Q: What kind of surface does this nanobody cover on its target, a DUF333 domain-containing protein from Terasakiella sp.?

The target sequence: MSSLAMVTLPNPASAHCNVLGGQSMTETLPNGAEFGVCHFDDNRQCGEWALLRGDCPVGGVRVTGYTTPEQRYCALTGGQLGGKDNLEICTMRNGEVCVLADLFKGICPSFTKGRM

The starting nanobody: QVQLVESGGGLAQAGGSLRLSCAASGRISSSFAVAWFRQPPGKEREFVAAGSWSGGSTYYADSVKGRFTISRDNAKNTVYLQMNSLKPEDTAVYYCAAWDLYDENPDNPKLYWGQGTQVTVSS

The two are predicted to dock like this:
């Protein structure tokens, strides 16, 4: 048996990805955090937990149309890209709004309550 | 904090049935989902079945589809795994796990685990 450090713990989001016919892969964000992504055919992807929540379209989003990693990340978490005051923003499904770069860096969302 | 206790394990004959229970205590809400995992002897813990507390999707590992059914009794805060047409390869310790679909860290939510219940299926 490989060491436990090389084996991911059981994860309902990865299992759900596999049941849907996707391939689960891990990415590292700029702050060092890991982000699980479900990969489908035709460059369609979704964050594993966003997919499990139903925040992505069935079969993922096509990522070849995003011009920056920050835009892709917003889409993969189920958020909607937008603009405000000359800044790119991500509006998450729980209604929180983040500057796109802050979301990608893990600075946003900050300390919050009332998520739903 | 959520605490989970599995029960209903035991010995069964191949082709038989067992019903496992996962009883939850503490704060549990309609946004929680529950999954069943199992650990066969000498193997890693593997996924079995999942469904949400609020009636979201259910999904199953291929090895148990059509034989196992997940269900819930809201009045008892209990999730069940009905296991039919049991096979010796279903022998394992069965665990329930729960998580909040809208955790503060939605892309890495906290998982709560039960202690496990042994299921042994003889040929």
């Amino acid at each position: 048996m490989s060491s436990l450090a090389m084996v991911t713990l059981p994860n309902p989001a990865s299992a759900h990805c596999n049941v849907l016919g996707g391939q689960s892969m891990t990415e590292t964000l700029p702050n060092g955090a890991e982000f699980g992504v479900c990969h489908f055919d035709d460059n369609r992807q979704c964050g594993e937990w966003a997919l499990l929540r139903g925040d992505c379209p069935v079969g993922g989003v096509r990522v070849t149309g995003y011009t920056t990693p920050e835009q892709r990340y917003c889409a993969l978490t189920g958020g909607q890209l937008g603009g405000k005051d000359n800044l790119e923003i991500c509006t998450m499904r729980n209604g929180e709004v983040c500057v796109l770069a802050d979301l990608f860096k893990g600075i946003c969302p900050s300390f919050t309550k009332g998520r739903m | 904090q959520v605490q989970l206790v599995e029960s209903g394990g035991g010995l069964a004959q191949a082709g038989g049935s067992l019903r496992l229970s996962c009883a939850a205590s503490g704060r549990i809400s309609s946004s929680f989902a529950v999954a069943w995992f199992r650990q066969p002897p000498g193997k890693e813990r593997e996924f079995v079945a999942a469904g949400s507390w609020s009636g979201g999707s259910t999904y199953y590992a291929d090895s148990v589809k059509g034989r196992f059914t997940i269900s819930r009794d809201n009045a008892k805060n209990t999730v069940y795994l009905q296991m039919n047409s049991l096979k010796p390869e279903d022998t394992a310790v069965y665990y329930c796990a729960a998580w909040d679909l809208y955790d503060e860290n939605p892309d890495n939510p906290k998982l709560y685990w039960g202690q496990g219940t042994q299921v042994t299926v003889s040929s």

A: It covers a largely nonpolar patch, including the target's Pro10 in a loop and Pro12, Ala15, Val19, Trp49 and Leu52 in helices, along with the charged Arg53. The nanobody meets it with framework residues, CDR2 and CDR3. Numbering is sequential along each chain and follows no antibody scheme. All structures and binding outcomes here are computational estimates, and none has been measured.

Q: What does W99I do in the nanobody's CDR3?

A: Its predicted effect is negative. Trp99 lies against the target's Pro12, Trp49 and Leu52, whereas isoleucine gives no reliable model of the complex. A small branched side chain probably cannot replace that broad ring.

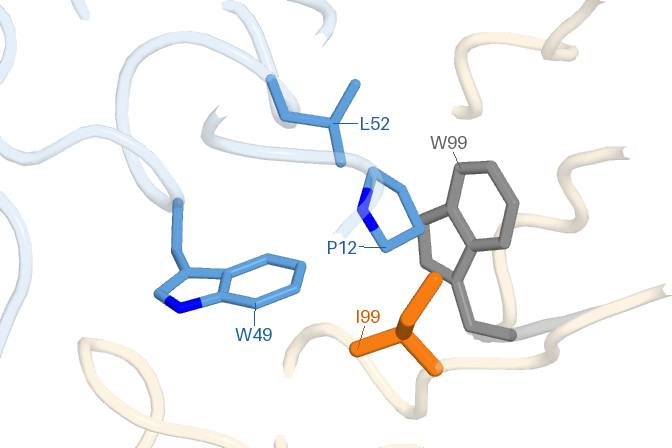
W99I is shown with the old side chain gray, the new one orange and target Pro12, Trp49 and Leu52 blue. Only one of the repeated predictions is pictured each time, with dashes for its possible hydrogen bonds; some don't hold up in repeat predictions, and the text doesn't count them.

Q: And L111F, further along CDR3?

A: The calculation disfavors it. The binder's Leu111 touches target Pro12, and with phenylalanine the binding mode becomes uncertain. The ring may be too bulky there.

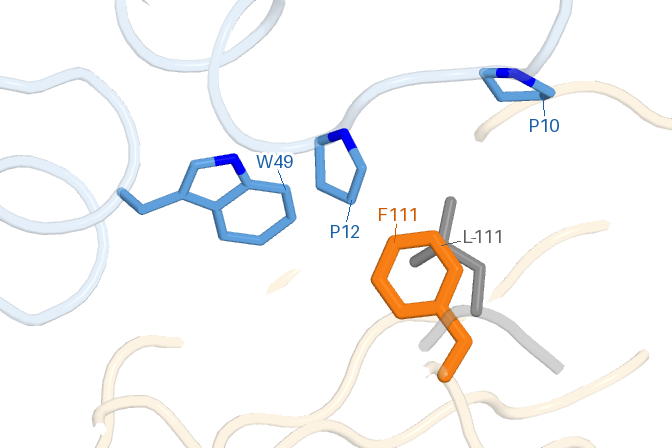
L111F is shown with target Pro10, Pro12 and Trp49.

Q: How does W99L fare?

A: It is disfavored too, so the starting design stays. Tryptophan's contacts with target Pro12, Trp49 and Leu52 give way to a complex that cannot be modelled with confidence. Hydrophobicity alone seems insufficient at this position.

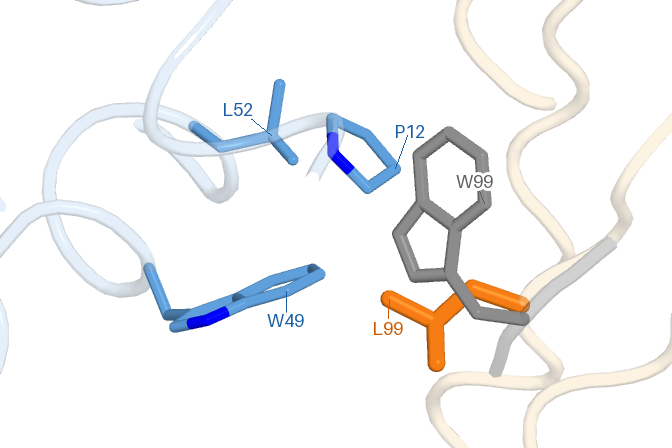
W99L is overlaid on the earlier design's pose, beside target Pro12, Trp49 and Leu52.

Q: What about D107Y, also in CDR3?

A: The predicted effect is negative. Asp107 rests against target Phe35 and forms a salt bridge with target Arg53, while the tyrosine design has no dependable placement. The mutation removes charge and adds bulk, and this design alone cannot separate the two.

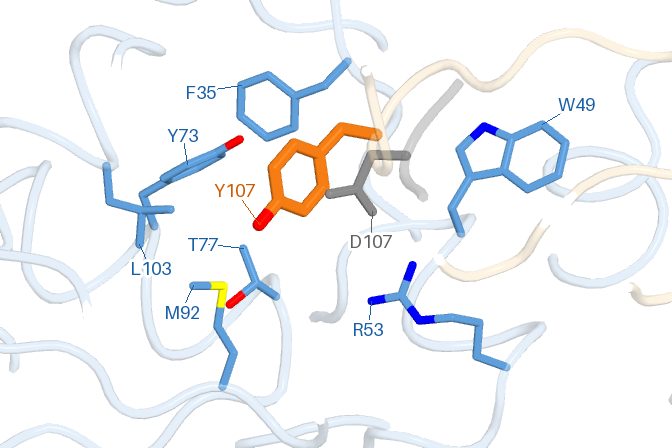
D107Y appears among target residues including Phe35, Trp49, Arg53 and Tyr73.

Q: What happens with W99Y?

A: It is favored by the calculation and becomes the best design so far. Tyr99 keeps the contacts with target Pro12 and Trp49 but gives up Leu52, which the binder's Leu101 picks up as the nanobody shifts. A smaller aromatic ring may preserve flat packing while letting the loop settle differently.

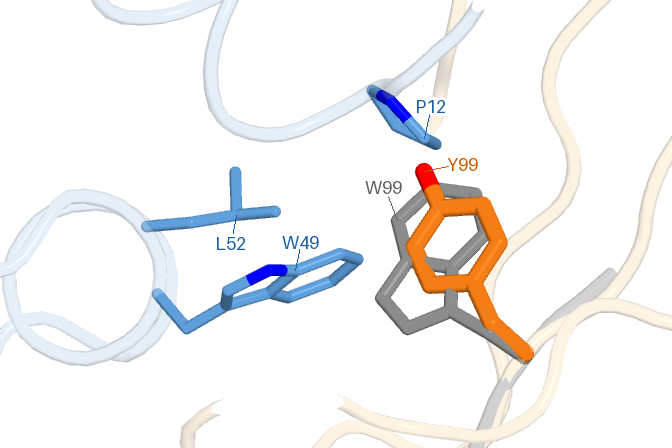
W99Y is shown with target Pro12, Trp49 and Leu52.

Q: With W99Y carried forward, what does D107T do?

A: The predicted effect is about neutral, and Asp107 stays. Threonine loses the salt bridge to target Arg53 and only grazes the target's Glu34, Phe35, Trp49 and Tyr73. Meanwhile, the backbone of binder Leu101 gains a hydrogen bond to Arg53. Either that compensates or the salt bridge matters little, which points to bulk as tyrosine's likelier problem.

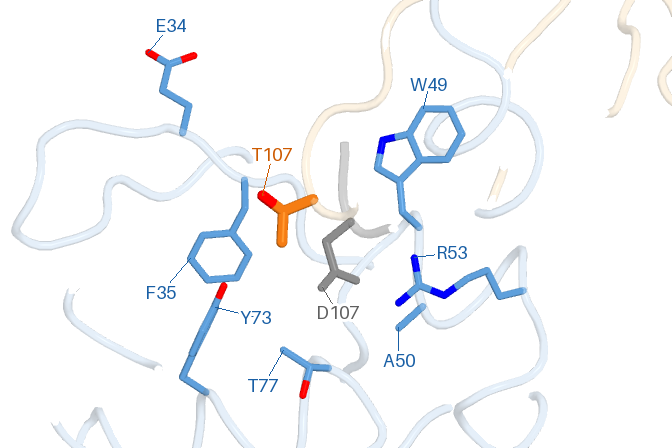
D107T appears among target residues including Glu34, Phe35, Trp49, Arg53 and Tyr73.

Q: How about L101F in the same loop?

A: The calculation disfavors it. Phenylalanine meets target Trp49, Leu52 and Arg53 just as leucine does. Binder Tyr99, Glu104 and Asp107 even gain contacts with target Leu52, Phe111 and Thr77, respectively. The contacts do not explain this result.

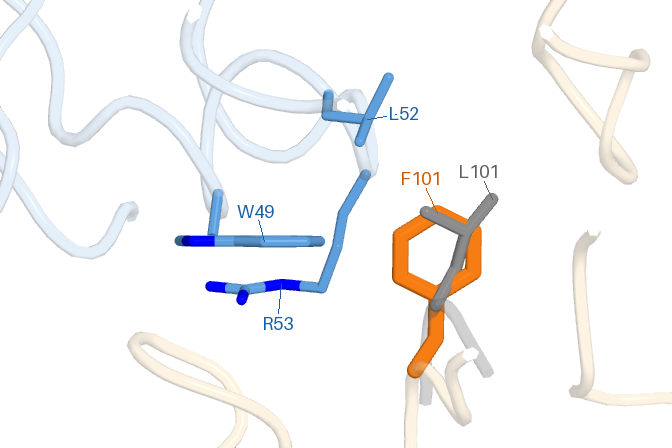
L101F is shown with target Trp49, Leu52 and Arg53.

Q: What does L111F do now that Tyr99 is present?

A: Its predicted effect is strongly negative. Leucine's contact with target Pro12 again gives way to an uncertain complex. The smaller ring at binder position 99 apparently does not make room for a new one here.

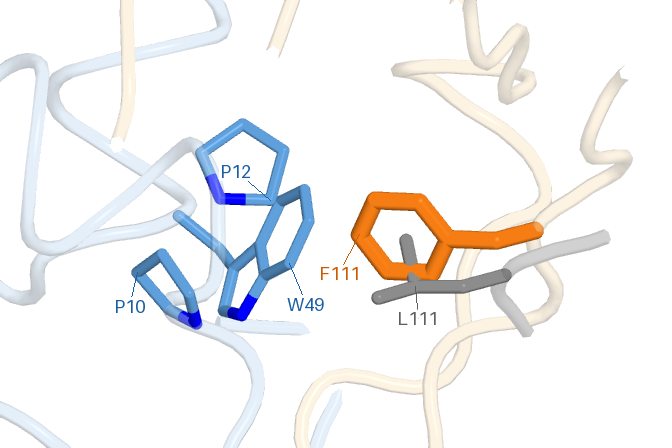
L111F is drawn beside target Pro10, Pro12 and Trp49.

Q: And Y59T, over in CDR2?

A: That is heavily disfavored. Tyr59 hydrogen-bonds to the backbone of target Pro12 and lies across the target's Ala15, His16, Val19 and Leu52. With threonine, no convincing arrangement emerges. It retains a hydroxyl but probably lacks the reach for that bond and the surface for that packing.

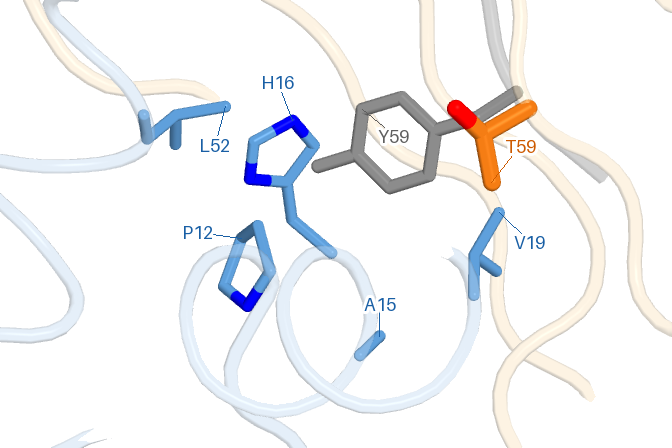
Y59T is overlaid on the earlier design's pose, with target Pro12, Ala15, His16, Val19 and Leu52.

Q: What comes of L111Y?

A: A large negative effect is predicted. Where leucine sits against target Pro12, tyrosine leaves the docking unresolved, as phenylalanine does. Together they suggest a space that suits leucine but cannot take a rigid aromatic ring.

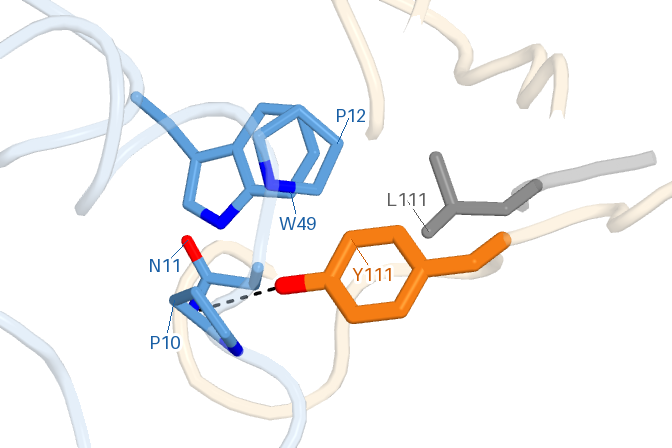
L111Y is shown with target Pro10, Asn11, Pro12 and Trp49.

Q: How does L101T compare with the best design so far?

A: It is disfavored by the calculation. Leucine touches target Trp49, Leu52 and Arg53, but threonine holds no lasting contact. Binder Tyr102 also loses target Arg53, although binder Asp107 gains target Thr77. The shorter, more polar side chain probably leaves this patch poorly covered.

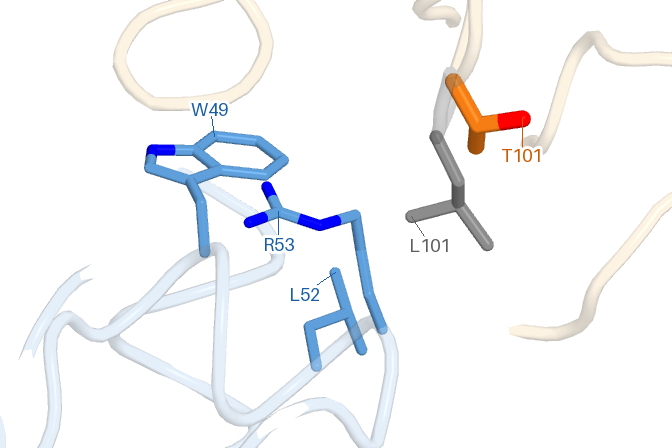
L101T is drawn beside target Trp49, Leu52 and Arg53.

Q: What about Y99M?

A: The predicted effect is strongly negative. Tyrosine lies against target Pro12 and Trp49, while methionine yields no trustworthy complex. Alongside isoleucine and leucine, this suggests that the position needs an aromatic face, a common partner for proline and tryptophan rings.

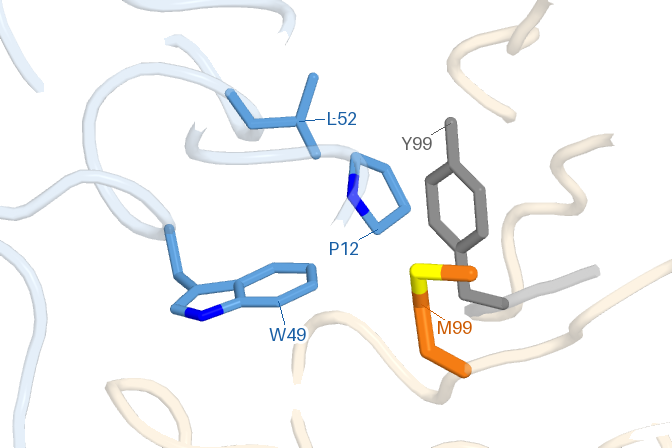
Y99M is shown with target Pro12, Trp49 and Leu52.

Q: What does N108I do in CDR3?

A: The calculation strongly disfavors it. Asn108 only brushes target Trp49, and isoleucine just skims target Leu29, Ala33 and Glu34, while binder Asp107 gains target Thr77. Such small changes do not explain the size of the effect. Asparagine may support a loop shape that isoleucine resists.

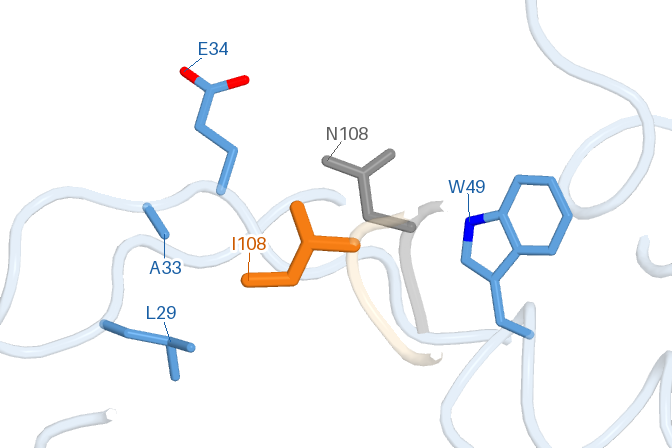
N108I appears with target Leu29, Ala33, Glu34 and Trp49.

Q: And P106A, nearby?

A: Its predicted effect is positive, making W99Y+P106A the best design so far. Alanine keeps proline's backbone hydrogen bond to target Arg53, and the backbone of binder Leu101 adds another. Binder Asp107 trades its Arg53 salt bridge for a hydrogen bond to target Tyr73, and binder Glu104 reaches target Phe111. Removing proline's constraint may let the loop fit more closely around the arginine.

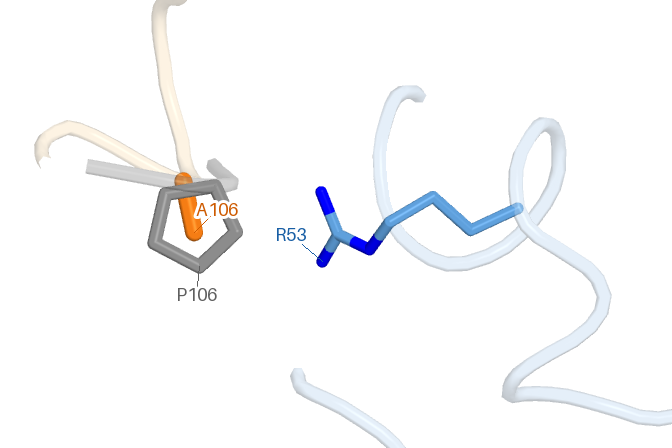
P106A is shown with target Arg53.

Q: On that background, what does Y102A do?

A: It is disfavored. Tyr102, in CDR3, leans on target Arg53, whereas alanine makes no consistent contact. The binder's Leu101 also loses its contact with target Trp49 and its backbone bond to Arg53. The ring seems both to cover the arginine and to steady its own neighbour.

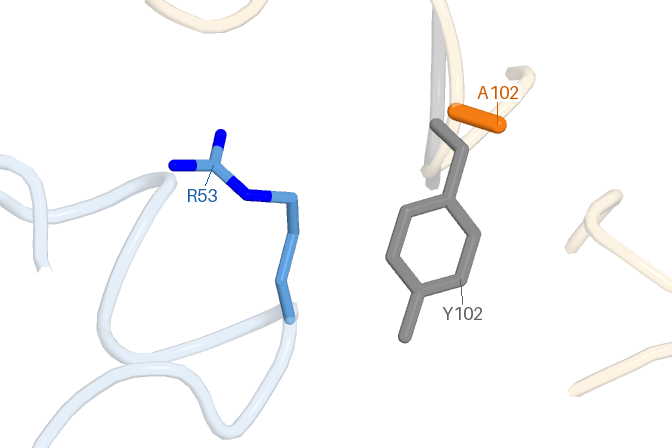
Y102A is drawn beside target Arg53.

Q: What about S31T, in CDR1?

A: The calculation favors it, so S31T+W99Y+P106A is now the best design so far. Neither serine nor threonine stays in touch with the target, so the contacts offer no explanation. An indirect effect on loop shape is possible.

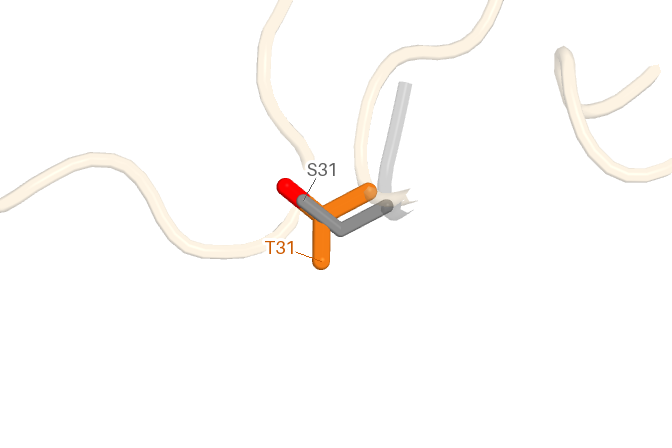
S31T is shown with no target residue close enough to be drawn.

Q: How does Y59W fare in that design?

A: The predicted effect is negative. Tryptophan still meets target His16, Val19 and Leu52, but loses tyrosine's contact with Ala15 and its hydrogen bond to the Pro12 backbone. An aromatic ring alone appears insufficient here, so tyrosine's shape and hydroxyl probably matter.

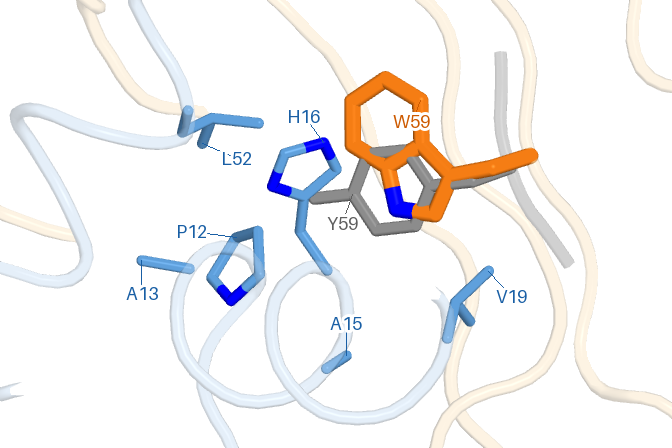
Y59W appears among target residues including Pro12, Ala15, His16, Val19 and Leu52.

Q: And P109F, in CDR3?

A: It is strongly disfavored by the calculation. Pro109 rests on target Trp49, and with phenylalanine the nanobody cannot be placed reliably. Proline may supply both a compact partner for that ring and a bend the loop needs.

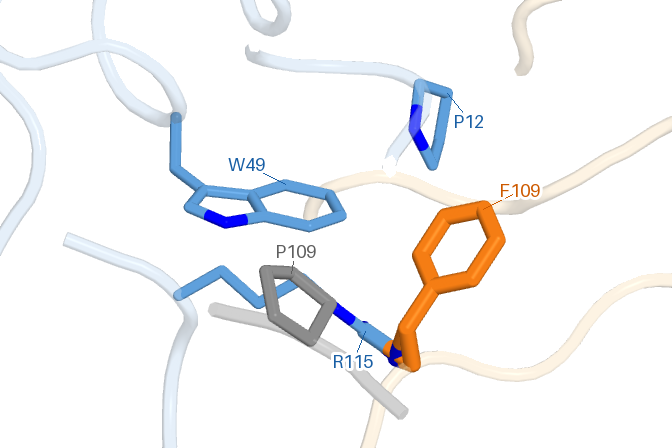
P109F is shown with target Pro12, Trp49 and Arg115.

Q: Which design is best overall?

A: It is S31T+W99Y+P106A, which the calculation strongly favors over the start, though confidence in its predicted interface is only moderate.

Its sequence: QVQLVESGGGLAQAGGSLRLSCAASGRISSTFAVAWFRQPPGKEREFVAAGSWSGGSTYYADSVKGRFTISRDNAKNTVYLQMNSLKPEDTAVYYCAAYDLYDENADNPKLYWGQGTQVTVSS

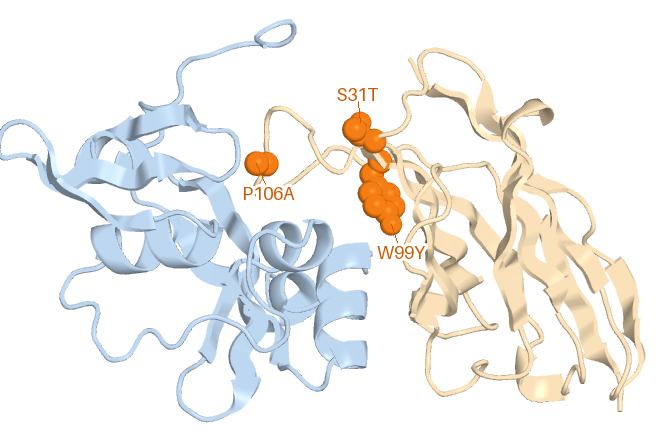
The whole final complex shows the target in pale blue and the binder in pale orange, with the S31T+W99Y+P106A side chains as orange spheres.

Q: So what does this target want from a binder?

A: The predictions favor close, carefully sized packing around target Pro12 and Trp49. On the binder, that means an aromatic at 99, preferably tyrosine, with proline at 109 and leucine at 111. They also favor tyrosine at 59, which bonds to the target's backbone while covering its Ala15, His16, Val19 and Leu52. The framework's Phe37, Arg45 and Phe47 add packing, but no mutation tests them.

Around target Arg53, the predictions favor backbone hydrogen bonds from binder Leu101 and Ala106, with the Leu101 and Tyr102 side chains alongside, while the salt bridge from Asp107 appears dispensable. Binder Thr31 is favored for no evident reason. The calculation argues against nonaromatic residues at 99, aromatic ones at 101, 107, 109 and 111, shortened side chains at 59, 101 and 102, tryptophan at 59 and isoleucine at 108.